Mutational trials of a nanobody against a YciI family protein

The target is a YciI family protein from Telluribacter, possibly a single domain of it.

Target sequence: MLYVIHAYDYTDEQALQRRLEVRPQHLETVRQLKADGHFVIGGALLSPDDQMIGSMMVVDFADETSLRQWLDHDPYVQGRVWEKIDVKPFREAKV

Starting nanobody, numbered sequentially like the target rather than by an antibody scheme: QVQLVESGGGLVQAGGSLRLSCAASGRITGNYIIGWFRQAQGKEREFVATIFLAVPLTYYTNSVKGRFTISRDDATNTVYLQMNSLKPEDTAIYYCAALNIFDDYDRSDEKGYSYWGQGTQVTVSS

Computed backbone of the complex, before any changes:
Amino acid sequence: MLYVIHAYDYTDEQALQRRLEVRPQHLETVRQLKADGHFVIGGALLSPDDQMIGSMMVVDFADETSLRQWLDHDPYVQGRVWEKIDVKPFREAKV
Amino acid sequence: QVQLVESGGGLVQAGGSLRLSCAASGRITGNYIIGWFRQAQGKEREFVATIFLAVPLTYYTNSVKGRFTISRDDATNTVYLQMNSLKPEDTAIYYCAALNIFDDYDRSDEKGYSYWGQGTQVTVSS
Repeated sequence: MLYVIHAYDYTDEQALQRRLEVRPQHLETVRQLKADGHFVIGGALLSPDDQMIGSMMVVDFADETSLRQWLDHDPYVQGRVWEKIDVKPFREAKV
Repeated sequence: QVQLVESGGGLVQAGGSLRLSCAASGRITGNYIIGWFRQAQGKEREFVATIFLAVPLTYYTNSVKGRFTISRDDATNTVYLQMNSLKPEDTAIYYCAALNIFDDYDRSDEKGYSYWGQGTQVTVSS
């Protein structure tokens, strides 16, 4: 089942620093997710001046419960980078 | 579309100091990391230090911690490497390089750096 994830960073003055500090660990977890066949596409959401302010991912999981358990261990959750995480079932349009 | 020019290299006695400069031009933004790498004759190029342009983060290889300081002049797009307590083993060509943080980056891996200067020679005599 595909899910779309929109994650929104904290907005305090240290938020970008926290993201950049733990980003190597976050990217390693995403590489493992891709190697296991669960990652479709994802990246950083940007402000108009090209600063990272959040994330979007499309992922393939059996159900939302297994996805939420995986998200709980993401370095961006543990490092207080992502303040809010929206998860929705997703169907790709065939064009 | 980023150009980097190193300066400040030279010959110095062991225990001495040098300050290297990396002047950046072109479309350098807060989305870049600037790194210093060095290559001694007959050796592979190795990571020395890195500075983030958007936030106050710096990182150093262990052999230079406490002796080298990387810094940035916010007004001039210039990154400095202050090298104190220099040793003969610090002798190398020093390169500055730029990494876009949107690439798959490891700040200590030269393969992630897209723009490189020509290098400046540092020679530390005993």

All structures and outcomes described here come from prediction, and none rests on measured affinity.

Trial 1 introduces Leu57→Lys into the starting nanobody, which serves as the first template, the best design so far. Leu57 lies in CDR2 and packs against Gln17, Leu20 and Glu21 on a target helix. The variant comes out far behind in the prediction and is discarded. No reliable binding pose emerges for it. Although lysine could in principle pair with Glu21, the likely problem is that a flexible, charged chain replaces a compact hydrophobic group beside Leu20.

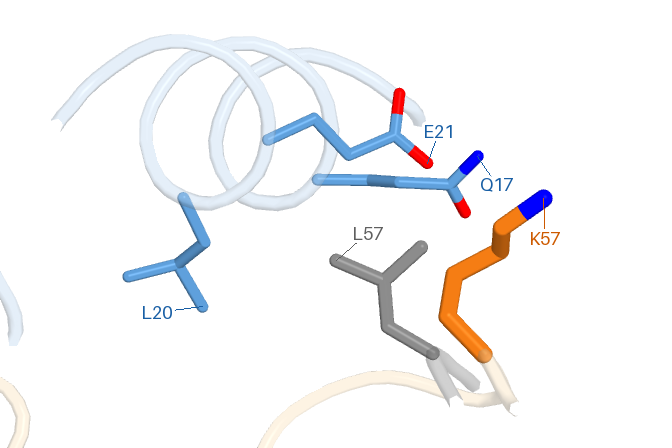
Leu57→Lys near target Gln17, Leu20 and Glu21, with the old side chain in gray, the new one in orange and target residues in blue. Throughout, dashed lines are the polar contacts of just the one model drawn; a bond that most other predictions lack is treated as absent in the text.

Trial 2 tests Ala54→Trp, also in CDR2, where the alanine only grazes target Leu16. The prediction puts this variant far behind the template. The complex cannot be modelled with confidence, so no new contacts can be assigned. A plausible reading is that the indole ring is too bulky for this edge of the interface and disturbs the neighboring loop residues.

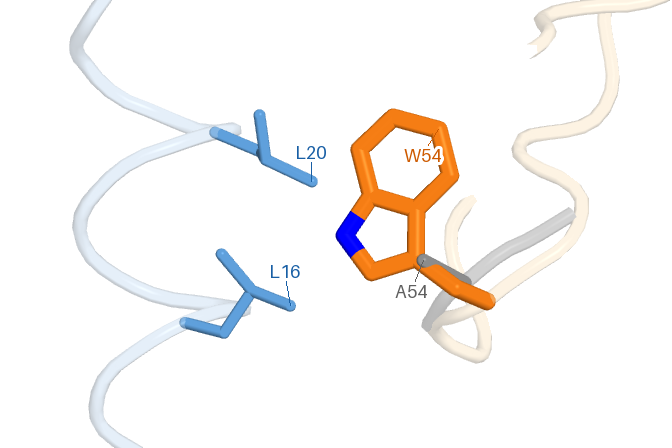
Ala54→Trp, superimposed on the template's pose, with target Leu16 and Leu20.

Trial 3 combines Pro56→Asn/Tyr59→Thr in CDR2. Pro56 rests on target Gln17, while Tyr59 makes only marginal contact with target Glu21. Together the mutations fall far behind in the prediction, and the nanobody has no dependable placement on the target. Losing the proline may loosen the loop and losing the aromatic ring may remove support beside it, but this trial cannot separate the two effects.

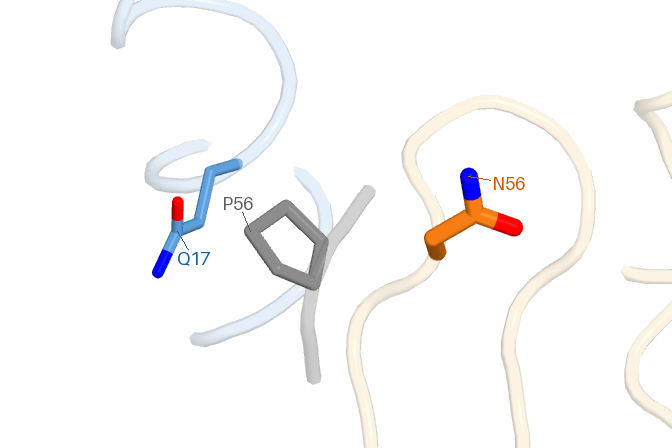
The Pro56→Asn mutation beside target Gln17.

Trial 4 moves to CDR3 with Ile101→Val/Phe102→Leu. Ile101 forms a backbone hydrogen bond to target Arg23 and packs against target Met52, and Phe102 lies against target Leu46 and Met52. The pair comes out about level with the template, which is retained. Val101 keeps the hydrogen bond and packs on Leu20 in place of Met52, while Leu102 has the same partners as the phenylalanine. This nonpolar patch appears to accept somewhat smaller hydrophobic side chains.

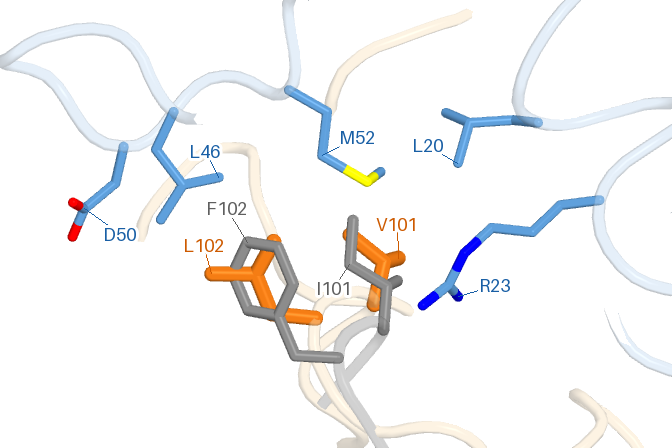
Ile101→Val/Phe102→Leu with target Leu20, Arg23, Leu46, Asp50 and Met52.

Trial 5 makes the CDR3 mutations Tyr105→Lys/Ser114→Lys. Tyr105 hydrogen-bonds to the backbone of target Leu20 and packs against Arg23, Pro24 and Leu27, whereas Ser114 has no persistent contact with the target. The variant comes out ahead in the prediction and becomes the template. Neither lysine engages the target steadily. Instead, nanobody Asp104 exchanges its salt bridge with target Arg31 for one with Arg23 and now packs against Leu27. Removing the tyrosine may let Asp104 settle against residues that the ring used to cover, although the gain cannot be assigned to either mutation alone.

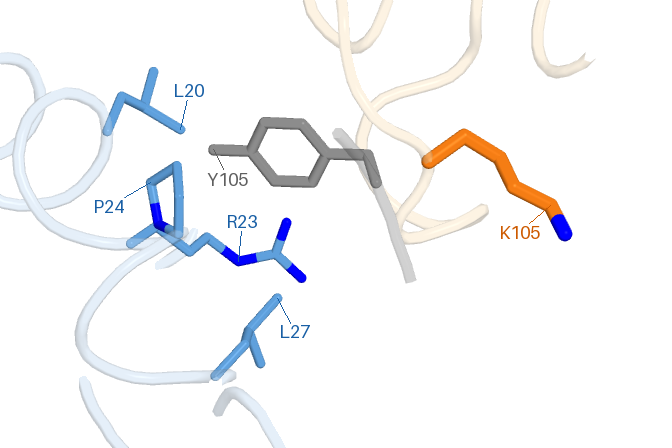
Tyr105→Lys with target Leu20, Arg23, Pro24 and Leu27.

Trial 6 places Asp106→Tyr on the new template, at a CDR3 position that makes no lasting contact with the target. In the prediction it comes out behind, and the aspartate stays. Tyr106 does reach the target, packing against Pro24, so the contacts do not explain the decline. The aspartate may help to shape the loop in a way that a large aromatic residue cannot.

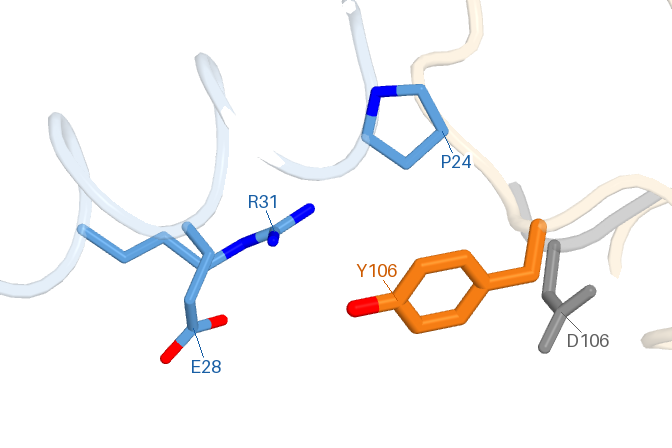
Asp106→Tyr near target Pro24, Glu28 and Arg31.

Trial 7 examines Ile101→Val on its own. In this template, the CDR3 isoleucine holds target Arg23 through a backbone hydrogen bond. The prediction is essentially unchanged, and the mutation is not adopted. Valine preserves the bond, as expected for an interaction made by the main chain, and the extra carbon of isoleucine seems to matter little.

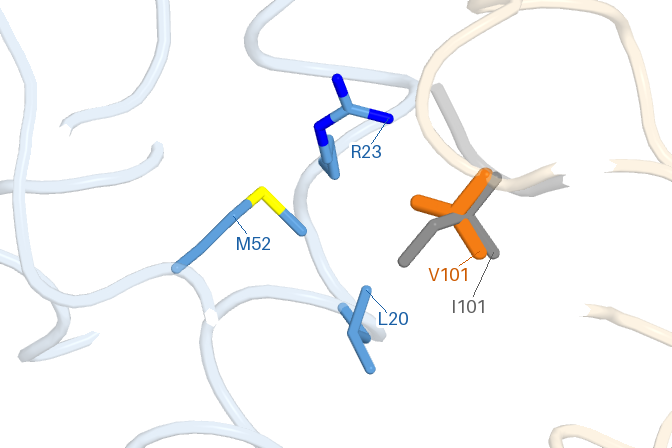
Ile101→Val with target Leu20, Arg23 and Met52.

Trial 8 introduces Asn31→Asp in CDR1, where the asparagine hydrogen-bonds to the backbone of Asp50 in a target loop. This variant lands far behind the template in the prediction, with no trustworthy model of the complex. The two side chains are nearly the same shape, but aspartate lacks the amide that can donate a hydrogen bond, and it brings a negative charge up to an acidic target residue. Either difference could account for the result.

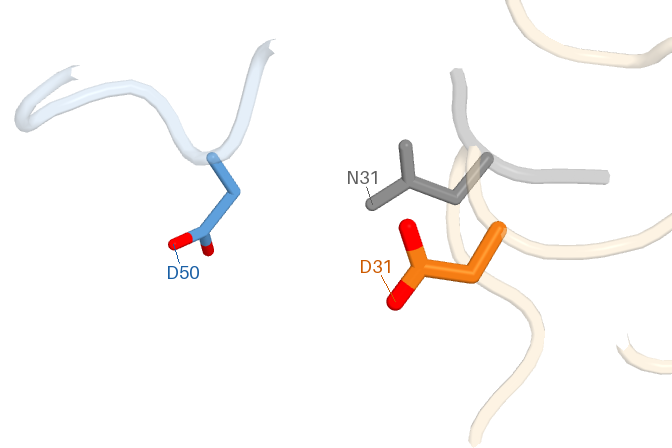
Asn31→Asp beside target Asp50.

Trial 9 tests Ala54→Ser at the CDR2 position that lightly brushes target Leu16. Variant and template come out roughly even in the prediction, so alanine is kept. Ser54 makes slight contact with both Leu16 and Leu20. Set beside the tryptophan of trial 2, this suggests that the position tolerates a small polar group but has little room for bulk.

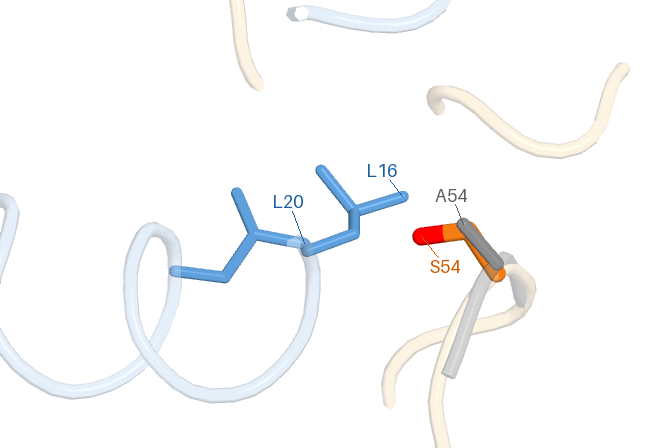
Ala54→Ser with target Leu16 and Leu20.

Trial 10 pairs Asn100→Ser/Arg107→Pro in CDR3. Asn100 has no steady partner on the target, and Arg107 just reaches target Pro24. The prediction leaves the double mutant far behind. Neither new residue contacts the target consistently, and so small a loss of contact hardly explains so large a drop. An altered CDR3 conformation is possible, since proline restricts the backbone and asparagine often makes hydrogen bonds within loops, but neither mutation can be singled out.

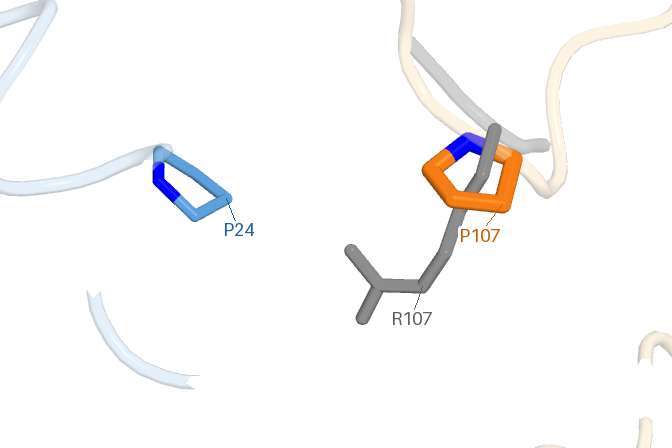
The Arg107→Pro mutation near target Pro24.

Trial 11 takes Pro56→Asn alone, with Tyr59 left in place. In the current template this CDR2 proline touches target Gln17 only lightly. The variant comes out far behind in the prediction, and its pose is unreliable. The mutation is therefore damaging by itself and could have been enough to cause the result of trial 3. Given the slight contact, proline probably matters more for holding the loop between Val55 and Leu57 in shape than for its own packing.

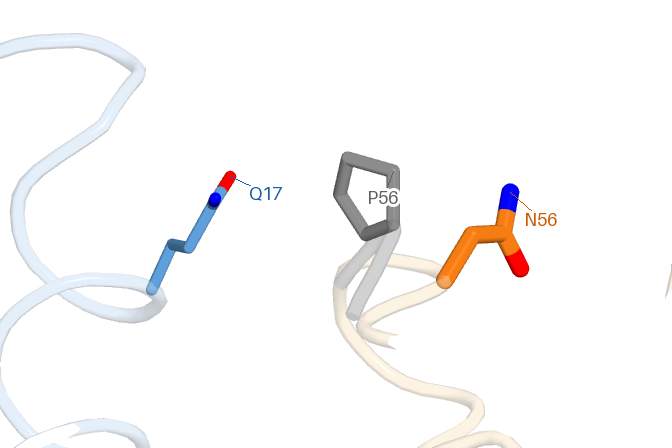
Pro56→Asn, superimposed on the template's pose, with target Gln17.

Trial 12 reverses a charge in CDR3 with Arg107→Glu, replacing a side chain that skims target Pro24. The template stays, as the variant falls behind it in the prediction. Glu107 has no stable contact with the target. Both replacements tried here remove the positive charge and the light touch on Pro24, so either may contribute, as may interactions that the arginine makes within the nanobody.

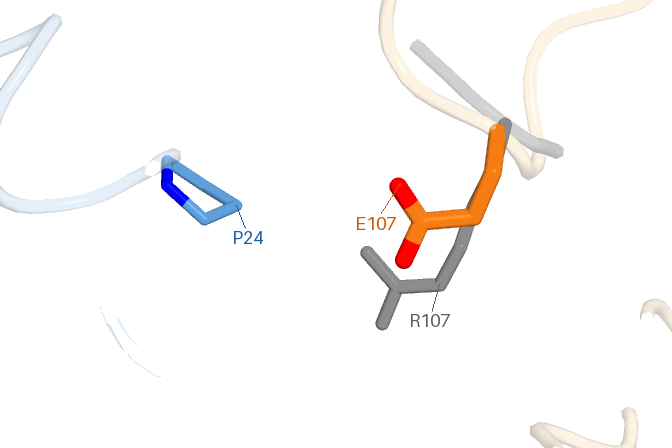
Arg107→Glu near target Pro24.

Trial 13 exchanges isomers in CDR2 with Leu57→Ile. In the template, the leucine packs against target Leu20 and Glu21. Predicted performance drops far behind that of the template. Ile57 contacts Gln17 and Glu21 but no longer packs on Leu20. Isoleucine branches closer to the backbone, which may keep it from reaching that hydrophobic partner. Together with the lysine of trial 1, this points to a need for the shape of leucine as well as its nonpolar character.

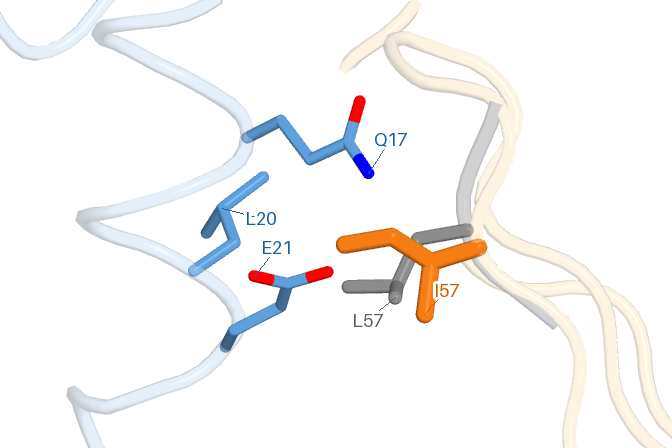
Leu57→Ile with target Gln17, Leu20 and Glu21.

Trial 14 introduces Gly30→Lys in CDR1, next to Asn31, at a position with no sustained target contact. The prediction places the variant ahead, and it is carried forward as the template. Lys30 makes no steady contact either, so direct interactions do not explain the gain. Replacing glycine may stiffen the loop that presents Asn31, or the positive charge may suit the acidic target loop around Asp50 from a distance.

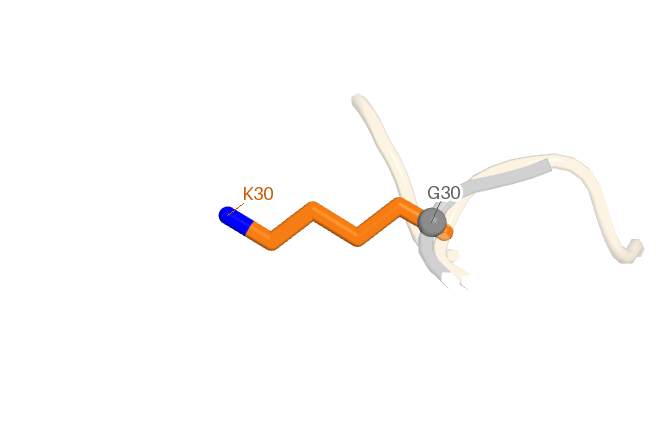
Gly30→Lys, with no target residue close enough to be drawn.

Trial 15 applies Asp104→Lys in CDR3. The aspartate forms a salt bridge with target Arg23, packs against Leu27 and makes a backbone hydrogen bond with Arg31. This variant comes out far behind in the prediction and yields no credible bound arrangement. The likely cause is that lysine both removes the salt bridge and puts a positive charge between the target's Arg23 and Arg31. Whatever benefit lysine brings elsewhere does not extend to this site.

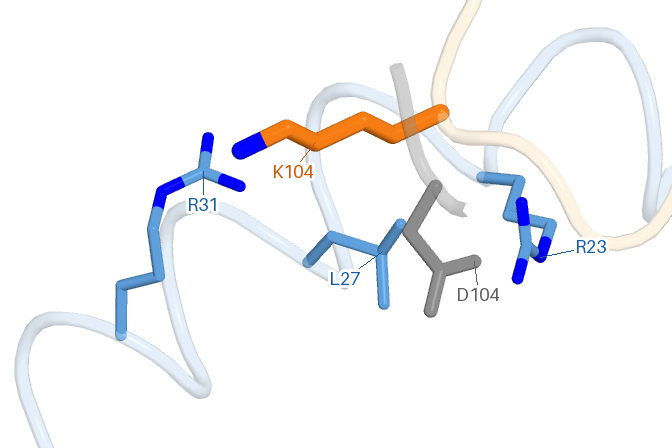
Asp104→Lys with target Arg23, Leu27 and Arg31.

Trial 16 returns to Ala54→Ser, now on the template carrying Lys30, where the CDR2 alanine still has only a glancing contact with target Leu16. The prediction shows no clear difference, and the template is unchanged. Serine again sits at the fringe of Leu16 and Leu20. Its hydroxyl finds no hydrogen-bonding partner on the target, which may be why it adds nothing.

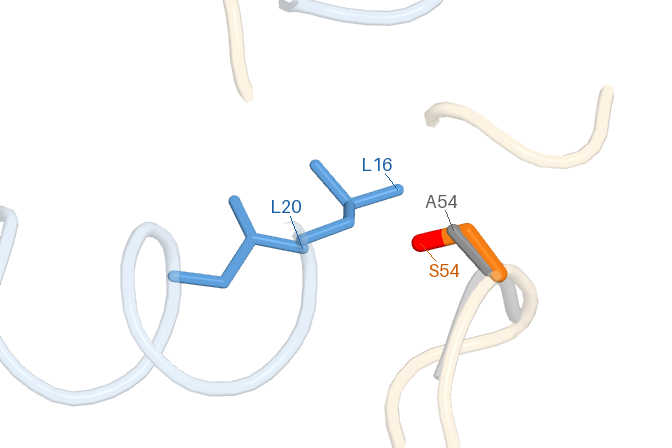
Ala54→Ser in the Lys30 template, with target Leu16 and Leu20.

Trial 17 tests Val55→Pro in CDR2. The valine is packed against Leu16, Gln17 and Leu20 of the target helix. The mutation leaves the design far behind in the prediction, without a well-defined pose. Proline is also nonpolar, but it lacks the branched side chain of valine and, placed directly before Pro56, would tightly constrain the backbone. The loop probably can no longer fit against the helix.

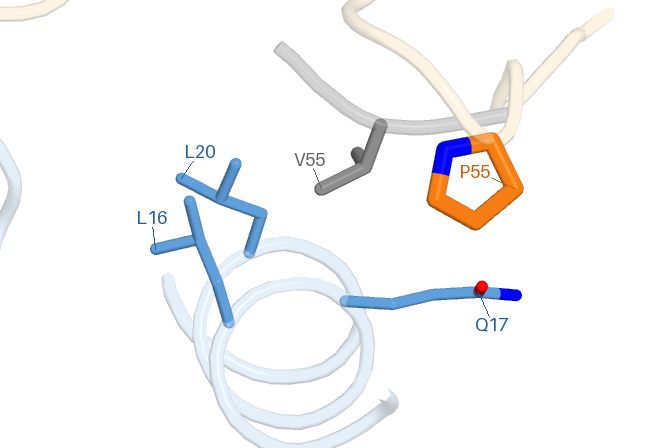
Val55→Pro, superimposed on the template's pose, with target Leu16, Gln17 and Leu20.

Trial 18 makes Phe102→Asn in CDR3, where the aromatic ring lies on Leu46 of a target strand and Met52 of a target loop. The variant comes out behind in the prediction and is set aside. Asn102 gives up that packing and hydrogen-bonds to the backbone of target Asp50. Elsewhere in the nanobody, Asn31 gains packing on Asp50, Ile101 shifts from Met52 to Leu20, and Asp104 loses its contact with Leu27. The new hydrogen bond apparently does not repay the lost hydrophobic contact, which leucine preserved in trial 4.

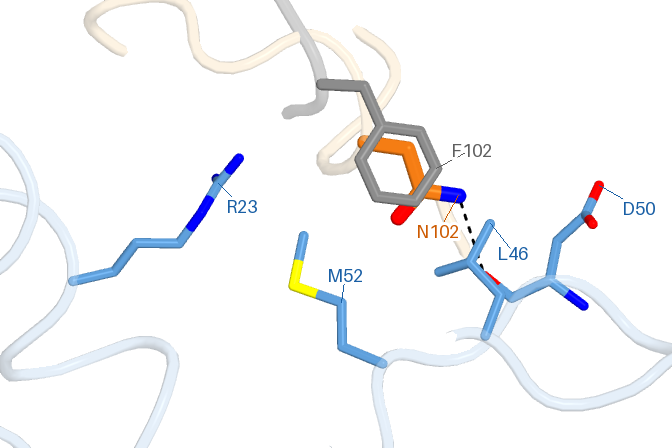
Phe102→Asn with target Arg23, Leu46, Asp50 and Met52.

Trial 19 combines Asp106→Tyr/Gly112→Thr, both at CDR3 positions without steady target contacts. Relative to the template, the pair falls behind in the prediction and is not kept. Tyr106 hydrogen-bonds to target Arg31, while Thr112 stays out of contact. Nanobody Arg107 gains a hydrogen bond to the backbone of target Leu20 and packs on Pro24, but Asp104 loses both its salt bridge with Arg23 and its packing on Leu27. The loop seems to trade those interactions for less useful ones. Asp106→Tyr also fell behind alone in trial 6, though a contribution from Thr112 cannot be excluded.

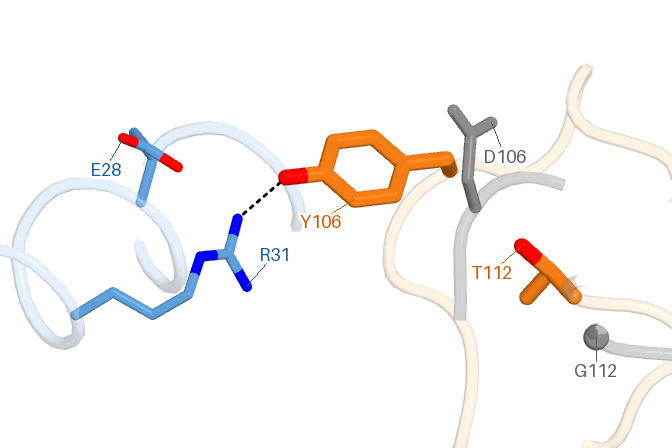
Asp106→Tyr/Gly112→Thr with target Glu28 and Arg31.

The best design overall is the template from trial 14, which carries Gly30→Lys/Tyr105→Lys/Ser114→Lys. It comes out far ahead of the starting nanobody in the prediction, and its interface is modelled with confidence.

Final nanobody sequence: QVQLVESGGGLVQAGGSLRLSCAASGRITKNYIIGWFRQAQGKEREFVATIFLAVPLTYYTNSVKGRFTISRDDATNTVYLQMNSLKPEDTAIYYCAALNIFDDKDRSDEKGYKYWGQGTQVTVSS

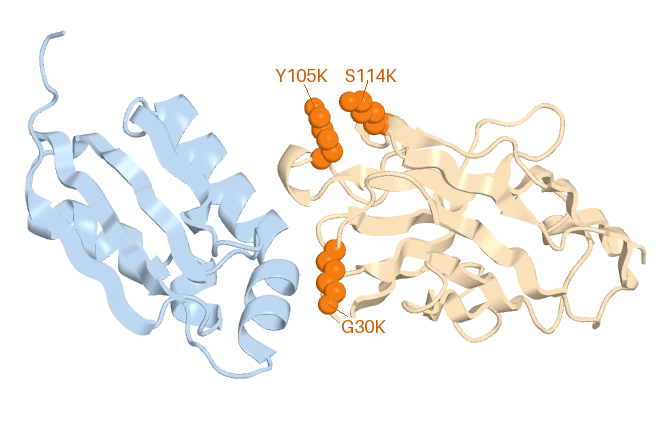
The final complex, with the target in pale blue, the nanobody in pale orange and the side chains that differ from the start as orange spheres.

Against this target, the predictions favor a closely fitted, largely hydrophobic CDR2 on the helix bearing Leu16, Gln17, Leu20 and Glu21. On the nanobody, that means keeping Val55, Pro56 and Leu57, with Phe52 also packing on target Leu20, and a small residue such as alanine or serine at 54. In CDR3 they favor isoleucine or valine at 101, whose backbone bonds to target Arg23, and a hydrophobic residue at 102, phenylalanine or probably leucine, over target Leu46 and Met52. The preferred polar anchors are the acidic Asp104, paired with target Arg23 and lying by Leu27 and Arg31, and the neutral amide of Asn31 at the backbone of target Asp50.

The predictions also favor lysine at nanobody position 30 and at 105 and 114 together, though none of these contacts the target steadily, and they favor leaving Asp106 and Arg107 as they are. They disfavor bulk at 54, proline at 55, asparagine at 56 or 102, lysine or isoleucine at 57, a negative charge at 31 and a positive charge at 104. A new contact at the rim, such as those made by Tyr106, is not in itself a sign of better predicted binding.